Client: Here is the target, a hemerythrin from Pseudomonadota: MAHLIWTDQMSTGIAEQDEQHKILIELINRLNDAIQERKDAEILGTVLTELSNYAVHHFGYEEALMDRHGYADTAVHKLEHQTFIEWMAGIKRKLAEEEAAVSAQVINFLRMWVTGHIMKTDRRMGQELSKIAPE

And here is the starting design, a 65-residue minibinder: DTELDRENKREFIPYARRFLRRISRRHPLYREAARLARRIRRMPPDETFPLQLAFLRVAFRYENQ

Folding the sequences together gives this model.
């Protein structure tokens, strides 16, 4: 599958958030490459764990920023983060139990979720926070 | 609305199709997932993400039975 490429349409207006999104995209592309190269389950599990750990770190950044500024849609935004984390945990569990292979369907989900979350939810956050928190 | 929105919707379709092929049409969650997928297909690309999330929650419930 083709790499997911950062474009300026994905910018939230918050530079640190944009940089973290670029790192998420790189990690998704690394998982895609490992799948395309038919790496074994141990390697796929390592890349998947690195991606999920970075996602948790990134969501923590966003959630702290929203909590600090009293962002009105914090709860809905956190629910989207929770959905992603639960899905990732399920895939990691199935890989560890040898019940499923990491495949193109996982990459399709990651691309769909990340682009939708960034383009809609994170951009709305960036727009609203720029109105109330100049820093 | 944007090309990214259109790509996002286009990528959802095969994901949803694969999920629906894996579950029995008689399963209660099949009907819910299929209904969401049909609604998403009719929606403008820039409006689909909340329903995509609803679909993912149905899929998650099925996988954890």
């Amino acid at each position: 599958m083709a790499h997911l490429i950062w474009t300026d349409q994905m910018s939230t207006g918050i530079a640190e958030q944009d940089e973290q999104h670029k790192i998420l995209i790189e990690l998704i592309n690394r998982l895609n490459d490992a799948i395309q190269e038919r790496k074994d389950a141990e390697i796929l599990g390592t890349v998947l764990t690195e991606l999920s750990n970075y996602a948790v770190h990134h969501f923590g950044y966003e959630e702290a920023l929203m909590d600090r500024h009293g962002y009105a849609d914090t709860a809905v935004h956190k629910l989207e983060h929770q959905t992603f984390i639960e899905w990732m945990a399920g895939i990691k569990r199935k890989l560890a139990e040898e019940e499923a292979a990491v495949s193109a369907q996982v990459i399709n989900f990651l691309r769909m979720w990340v682009t939708g979350h960034i383009m809609k939810t994170d951009r709305r956050m960036g727009q609203e926070l720029s109105k109330i928190a100049p820093e | 609305d944007t090309e990214l929105d259109r790509e996002n919707k286009r990528e959802f379709i095969p994901y949803a199709r694969r999920f629906l092929r894996r579950i029995s049409r008689r399963h209660p969650l099949y009907r819910e997932a299929a209904r969401l997928a049909r609604r998403i297909r009719r929606m403008p690309p820039d409006e689909t993400f909340p329903l995509q999330l609803a679909f993912l929650r149905v899929a998650f419930r099925y996988e954890n039975q």

How does it sit?

Consultant: All structures and effects on binding here are computed, not measured. The binder lays its first and third helices against a mostly helical surface. From the first, Leu4, Asn8, Phe12 and Tyr15 meet the target's Met119, Thr115, Met112 and Phe109, while Asp5 and Glu11 form salt bridges to its Lys120 and Arg111. From the third, Phe49, Leu53, Leu56 and Phe60 pack against the target, and Glu63 pairs with its Lys94. This is our working design, the best so far, against which each candidate is compared.

Client: What happens with E11Q and F12P?

Consultant: The pair is predicted to weaken binding sharply, and the candidate has no reliable placement. Gln11 lacks the charge that pairs with the target's Arg111. Proline removes the ring resting on the target's Met112 and probably distorts the helix.

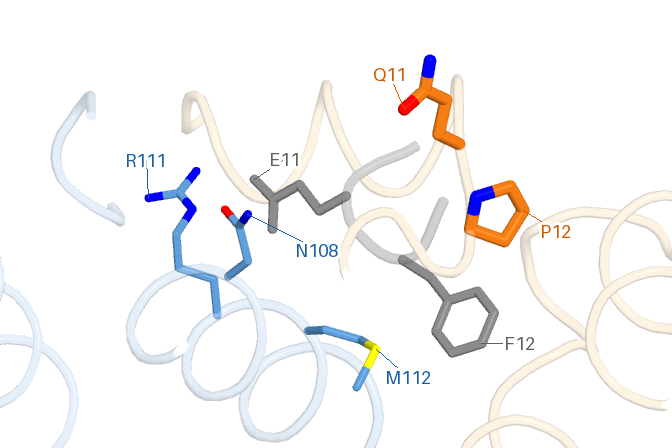
E11Q and F12P, laid onto the earlier pose by the target's Asn108, Arg111 and Met112, with old side chains gray, new ones orange and target residues blue. Only one of the repeated predictions is pictured each time, with dashes for its possible hydrogen bonds; the description keeps to bonds found in a majority of the models.

Client: What about L4D with E11D?

Consultant: Predicted binding is essentially unchanged, so the working design stays. Asp4 gives up leucine's contact with the target's Met10, but keeps Met119 and hydrogen-bonds to Thr7. The binder's Asp11, though shorter than glutamate, still forms the salt bridge to the target's Arg111.

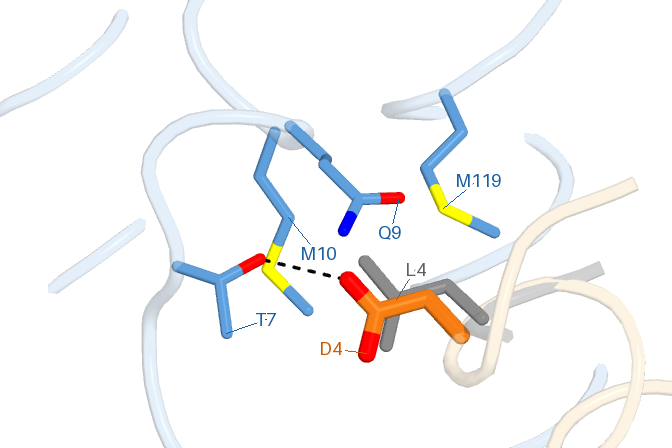
L4D near the target's Thr7, Gln9, Met10 and Met119.

Client: And R18E with L53V?

Consultant: These are expected to leave binding about level, and neither is kept. Glu18 only grazes the target's Gln105, which arginine hydrogen-bonds to, while Val53 meets the target's Glu80 as leucine does. The bond to Gln105 seems dispensable.

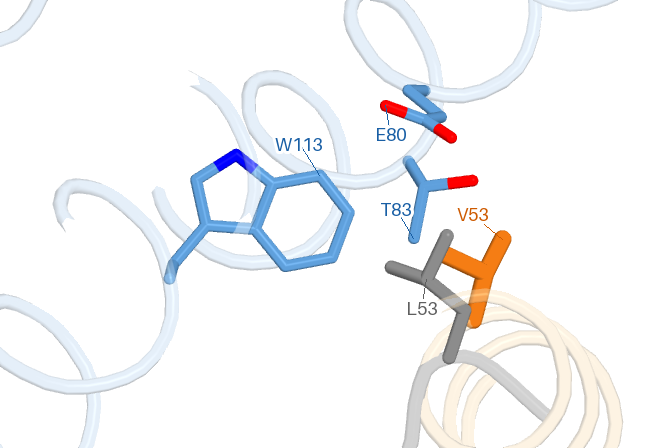
L53V beside the target's Glu80, Thr83 and Trp113.

Client: How do N8L and F12L fare?

Consultant: They are predicted to weaken binding, with no dependable pose. Asn8 hydrogen-bonds to the target's Thr115 and the backbone of its Met112, which a leucine side chain cannot do. Leu12 also offers less surface than phenylalanine. Either swap could be responsible.

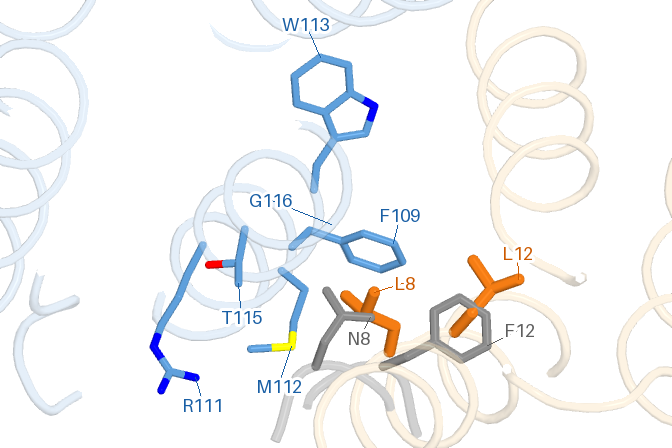
N8L and F12L by the target's Phe109, Arg111, Met112, Trp113, Thr115 and Gly116.

Client: Suppose E11D comes with F12M.

Consultant: Weaker binding is predicted, and the placement is uncertain. Asp11 holds its salt bridge in an earlier candidate, so suspicion falls on Met12. A flexible chain may cover the target's Met112 less well than a flat aromatic ring.

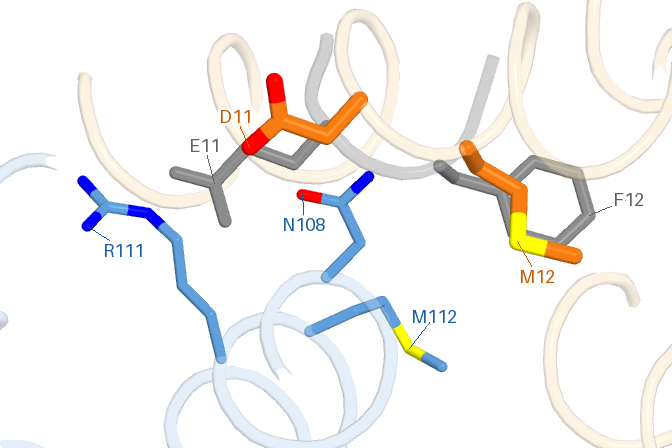
E11D and F12M near the target's Asn108, Arg111 and Met112.

Client: What do E11P and F60T do?

Consultant: Together they are predicted to weaken binding, leaving no trustworthy pose. Pro11 removes the charge facing the target's Arg111 and lacks the backbone NH a helix needs. Thr60 replaces a large ring lying against the target's Glu86. Their effects cannot be separated.

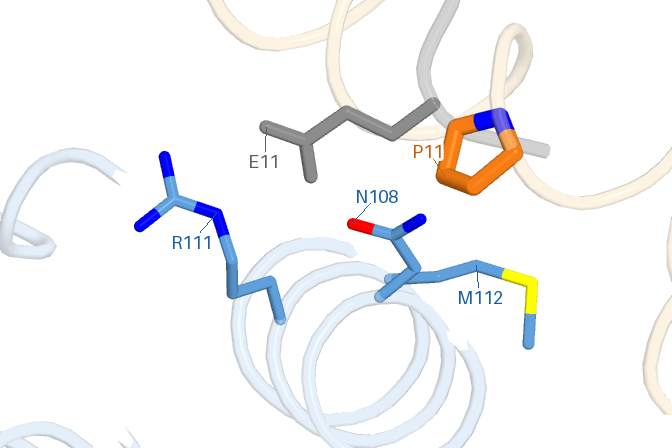
E11P by the target's Asn108, Arg111 and Met112.

Client: How about D46Y and E63I?

Consultant: Predicted binding drops steeply, and the candidate finds no convincing position. Asp46, in a binder loop, only brushes the target's Lys120, whereas Glu63 forms a salt bridge with its Lys94. Removing both acids plausibly costs attraction to those lysines.

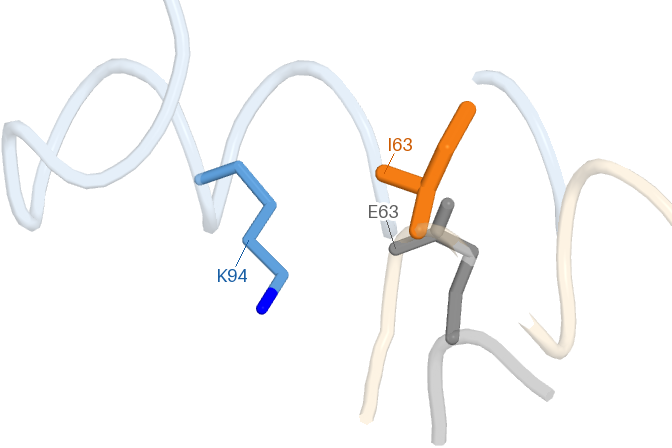
E63I next to the target's Lys94.

Client: What comes of L53M with F60N?

Consultant: This pair is predicted to strengthen binding greatly, and it becomes the working design. Met53 keeps leucine's contact with the target's Glu80 and also reaches its Trp113; methionine's long, pliable chain suits an aromatic neighbor. In place of phenylalanine's packing on the target's Glu86, Asn60 lies against Trp87 and hydrogen-bonds to the backbone of Thr83. Either or both may supply the gain.

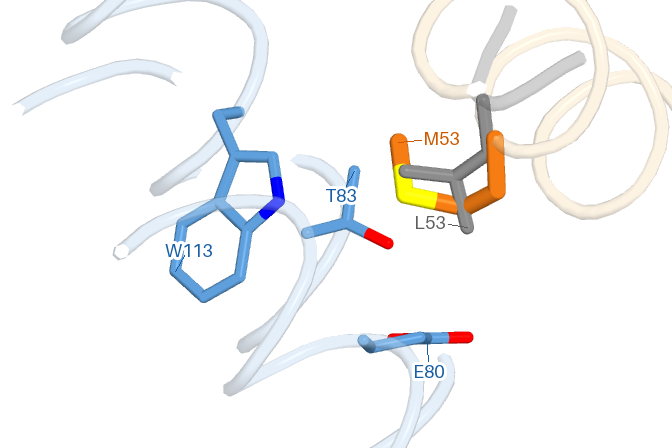
L53M among the target's Glu80, Thr83 and Trp113.

Client: From there, what do L4R and F12R give?

Consultant: They are predicted to weaken binding severely, with no credible pose. Leu4 rests on the target's Met10 and Met119, and Phe12 on its Met112. Arginines put charge against these greasy side chains and may also be repelled by the target's Arg111.

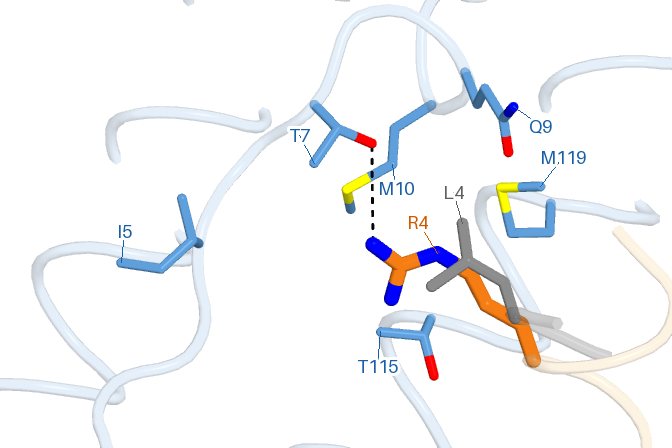
L4R near the target's Ile5, Thr7, Gln9, Met10, Thr115 and Met119.

Client: And F49L together with M53L?

Consultant: A large loss of binding is predicted, and the pose is unresolved. Phe49 spans the target's Glu80, Gly116 and His117, while Met53 reaches its Trp113. Two leucines probably leave this patch underfilled.

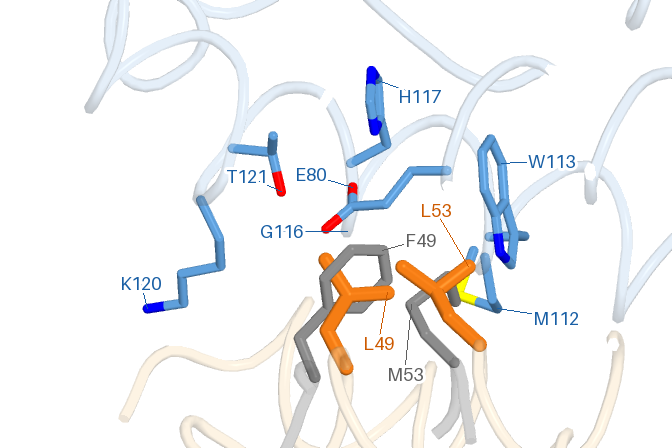
F49L and M53L facing the target's Glu80, Met112, Trp113, Gly116, His117, Lys120 and Thr121.

Client: Where do R18S and R57M lead?

Consultant: To weaker predicted binding. Ser18 still touches the target's Gln105 and adds a hydrogen bond to it. Arg57 lies across the target's Leu79 and Thr83, but Met57 keeps only Leu79. That may be the cost, although the binder's Met53 picks up Thr83, so the contacts are not decisive.

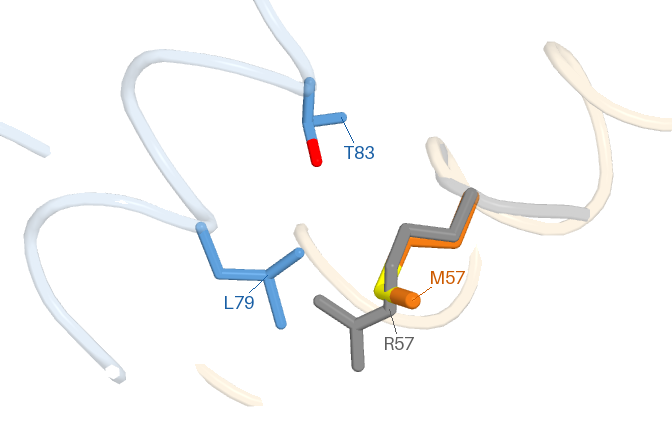
R57M beside the target's Leu79 and Thr83.

Client: What is the effect of F12H and L56P?

Consultant: They are predicted to weaken binding drastically, and no placement is reliable. His12 is smaller and more polar than the phenylalanine on the target's Met112. Pro56 replaces a leucine packed against the target's Thr83 and Phe109, and likely kinks the binder's third helix.

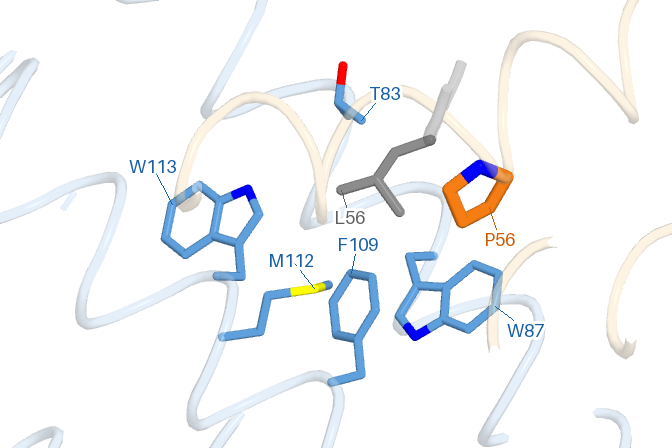
L56P, laid onto the earlier pose, by the target's Thr83, Trp87, Phe109, Met112 and Trp113.

Client: How does L4M do with F49L?

Consultant: The candidate is predicted to bind more weakly. Met4 trades the target's Met10 for Thr115 while keeping Met119. Leu49 retains the target's Gly116 but loses Glu80 and His117. Glycine leaves room for a broad ring, which leucine seems unable to replace, and extra packing along the binder's first helix does not make up the difference.

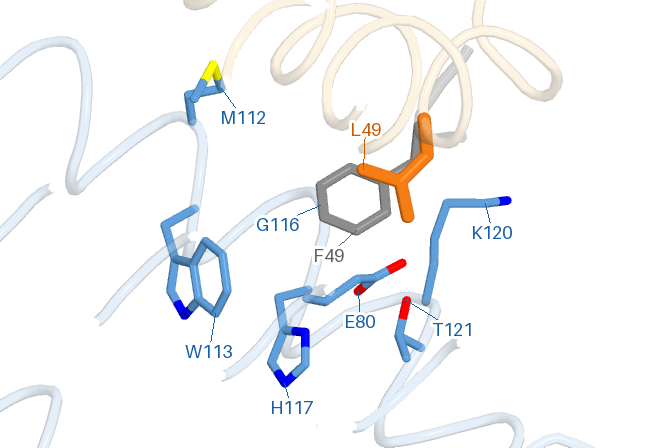
F49L facing the target's Glu80, Met112, Trp113, Gly116, His117, Lys120 and Thr121.

Client: What about R18E with A59E?

Consultant: These are predicted to strengthen binding, and both enter the working design. Glu18 lets go of the target's Gln105. Ala59 has no lasting contact, but Glu59 hydrogen-bonds to the target's Trp87, whose ring NH is a natural partner for a carboxylate. The binder's Tyr15 gains a bond to Trp87 too. Since R18E appears earlier in a neutral pair, A59E is the likelier contributor, though it is not tested alone.

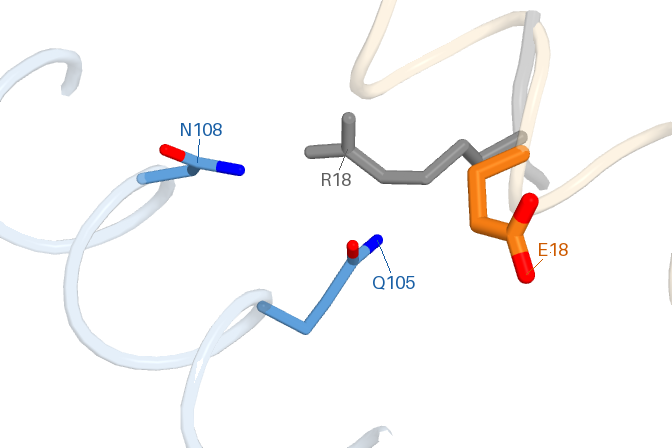
R18E near the target's Gln105 and Asn108.

Client: And Q52Y with N60I?

Consultant: No real change in binding is predicted, so neither is adopted. Tyr52 settles on the target's Met112, which glutamine hardly reaches. Ile60 packs against the target's Thr83, Glu86 and Trp87 without asparagine's hydrogen bond. Meanwhile, the binder's Asn8 loses its bond to the Met112 backbone and Glu11 loses its salt bridge. Added packing may offset the lost polar contacts.

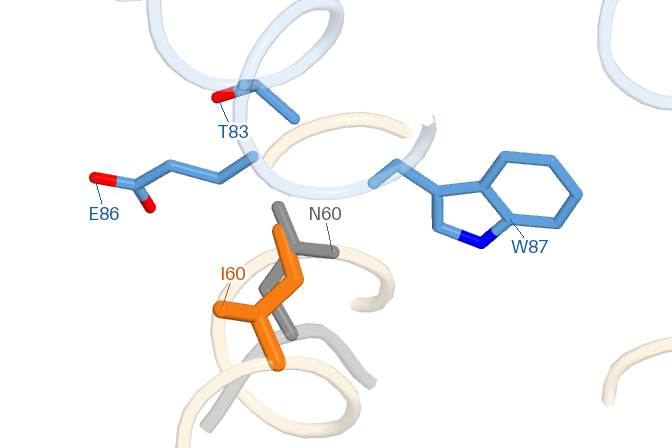
N60I among the target's Thr83, Glu86 and Trp87.

Client: What do D1E and Y15H bring?

Consultant: Binding is expected to hold steady, and the working design stands. Neither acid at binder position 1 engages the target. His15 keeps tyrosine's packing on the target's Trp87 and Phe109, but loses Met112 and the hydrogen bond to Trp87. The binder's Asn60 gains a bond to Trp87's backbone, perhaps compensating.

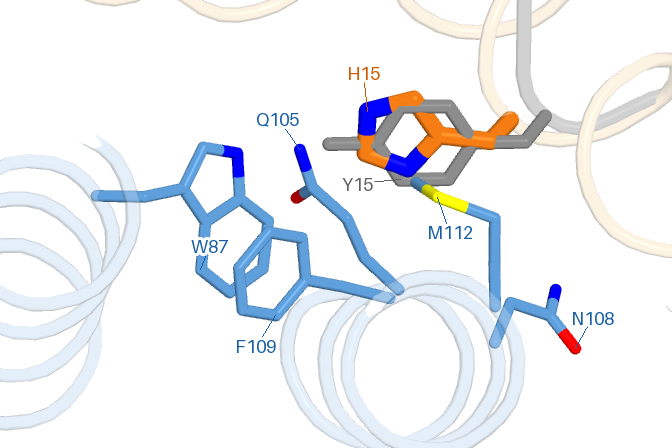
Y15H by the target's Trp87, Gln105, Asn108, Phe109 and Met112.

Client: And if Y15H comes with R57S?

Consultant: That combination is predicted to weaken binding. His15 packs as it does alongside D1E, which points toward Ser57. The short serine loses arginine's contact with the target's Leu79 and scarcely reaches Thr83. The binder's Asn60 also stops packing on the target's Trp87.

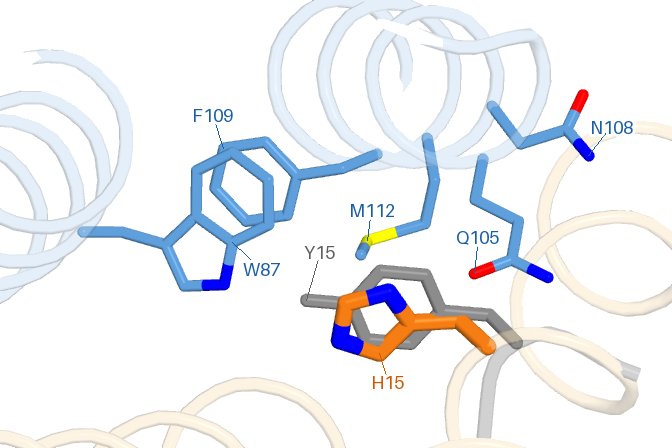
Y15H with the target's Trp87, Gln105, Asn108, Phe109 and Met112.

Client: Which design is best overall?

Consultant: The one carrying R18E, L53M, A59E and F60N. It has a confidently modelled interface and is predicted to bind far more strongly than the start.

Its sequence is: DTELDRENKREFIPYAREFLRRISRRHPLYREAARLARRIRRMPPDETFPLQMAFLRVENRYENQ

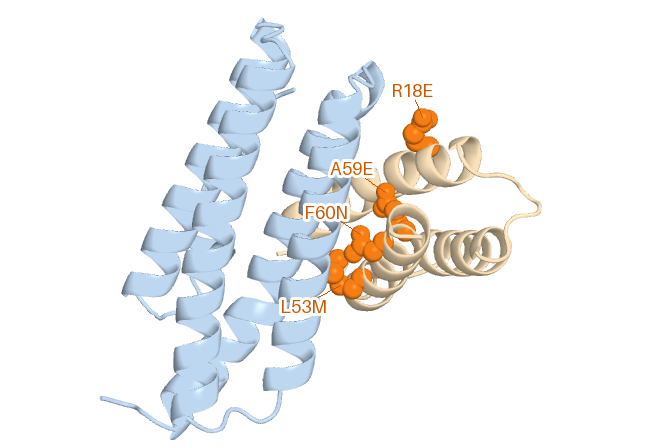
The final complex, with the target pale blue, the binder pale orange and side chains that differ from the start as orange spheres.

Client: So what does this target want from a binder?

Consultant: The predictions favor covering the target's Phe109, Met112, Trp113 and Gly116 with nonpolar side chains: phenylalanine at binder positions 12 and 49, methionine at 53 and leucine at 56. Around the target's Trp87, they favor side chains that pack or hydrogen-bond, namely Tyr15, Glu59 and Asn60, although His15 and Ile60 appear in candidates that do about as well.

Around that core, the favored binder keeps Asn8 bonded to the target's Thr115 and Met112 backbone, and the long Arg57 across the target's Leu79 and Thr83. Its acids face the target's basic residues: Asp5 to Lys120, Glu7 and Glu11 to Arg111, and Glu63 to Lys94. Binder positions 1 and 18 look forgiving.

Because the swaps come in pairs, each residue's role is an inference. Still, the predictions argue against prolines in the contacting helices, arginines against the target's methionines, stripping away the acids, and replacing Phe12, Phe49 or Arg57 with side chains that cover less of the target.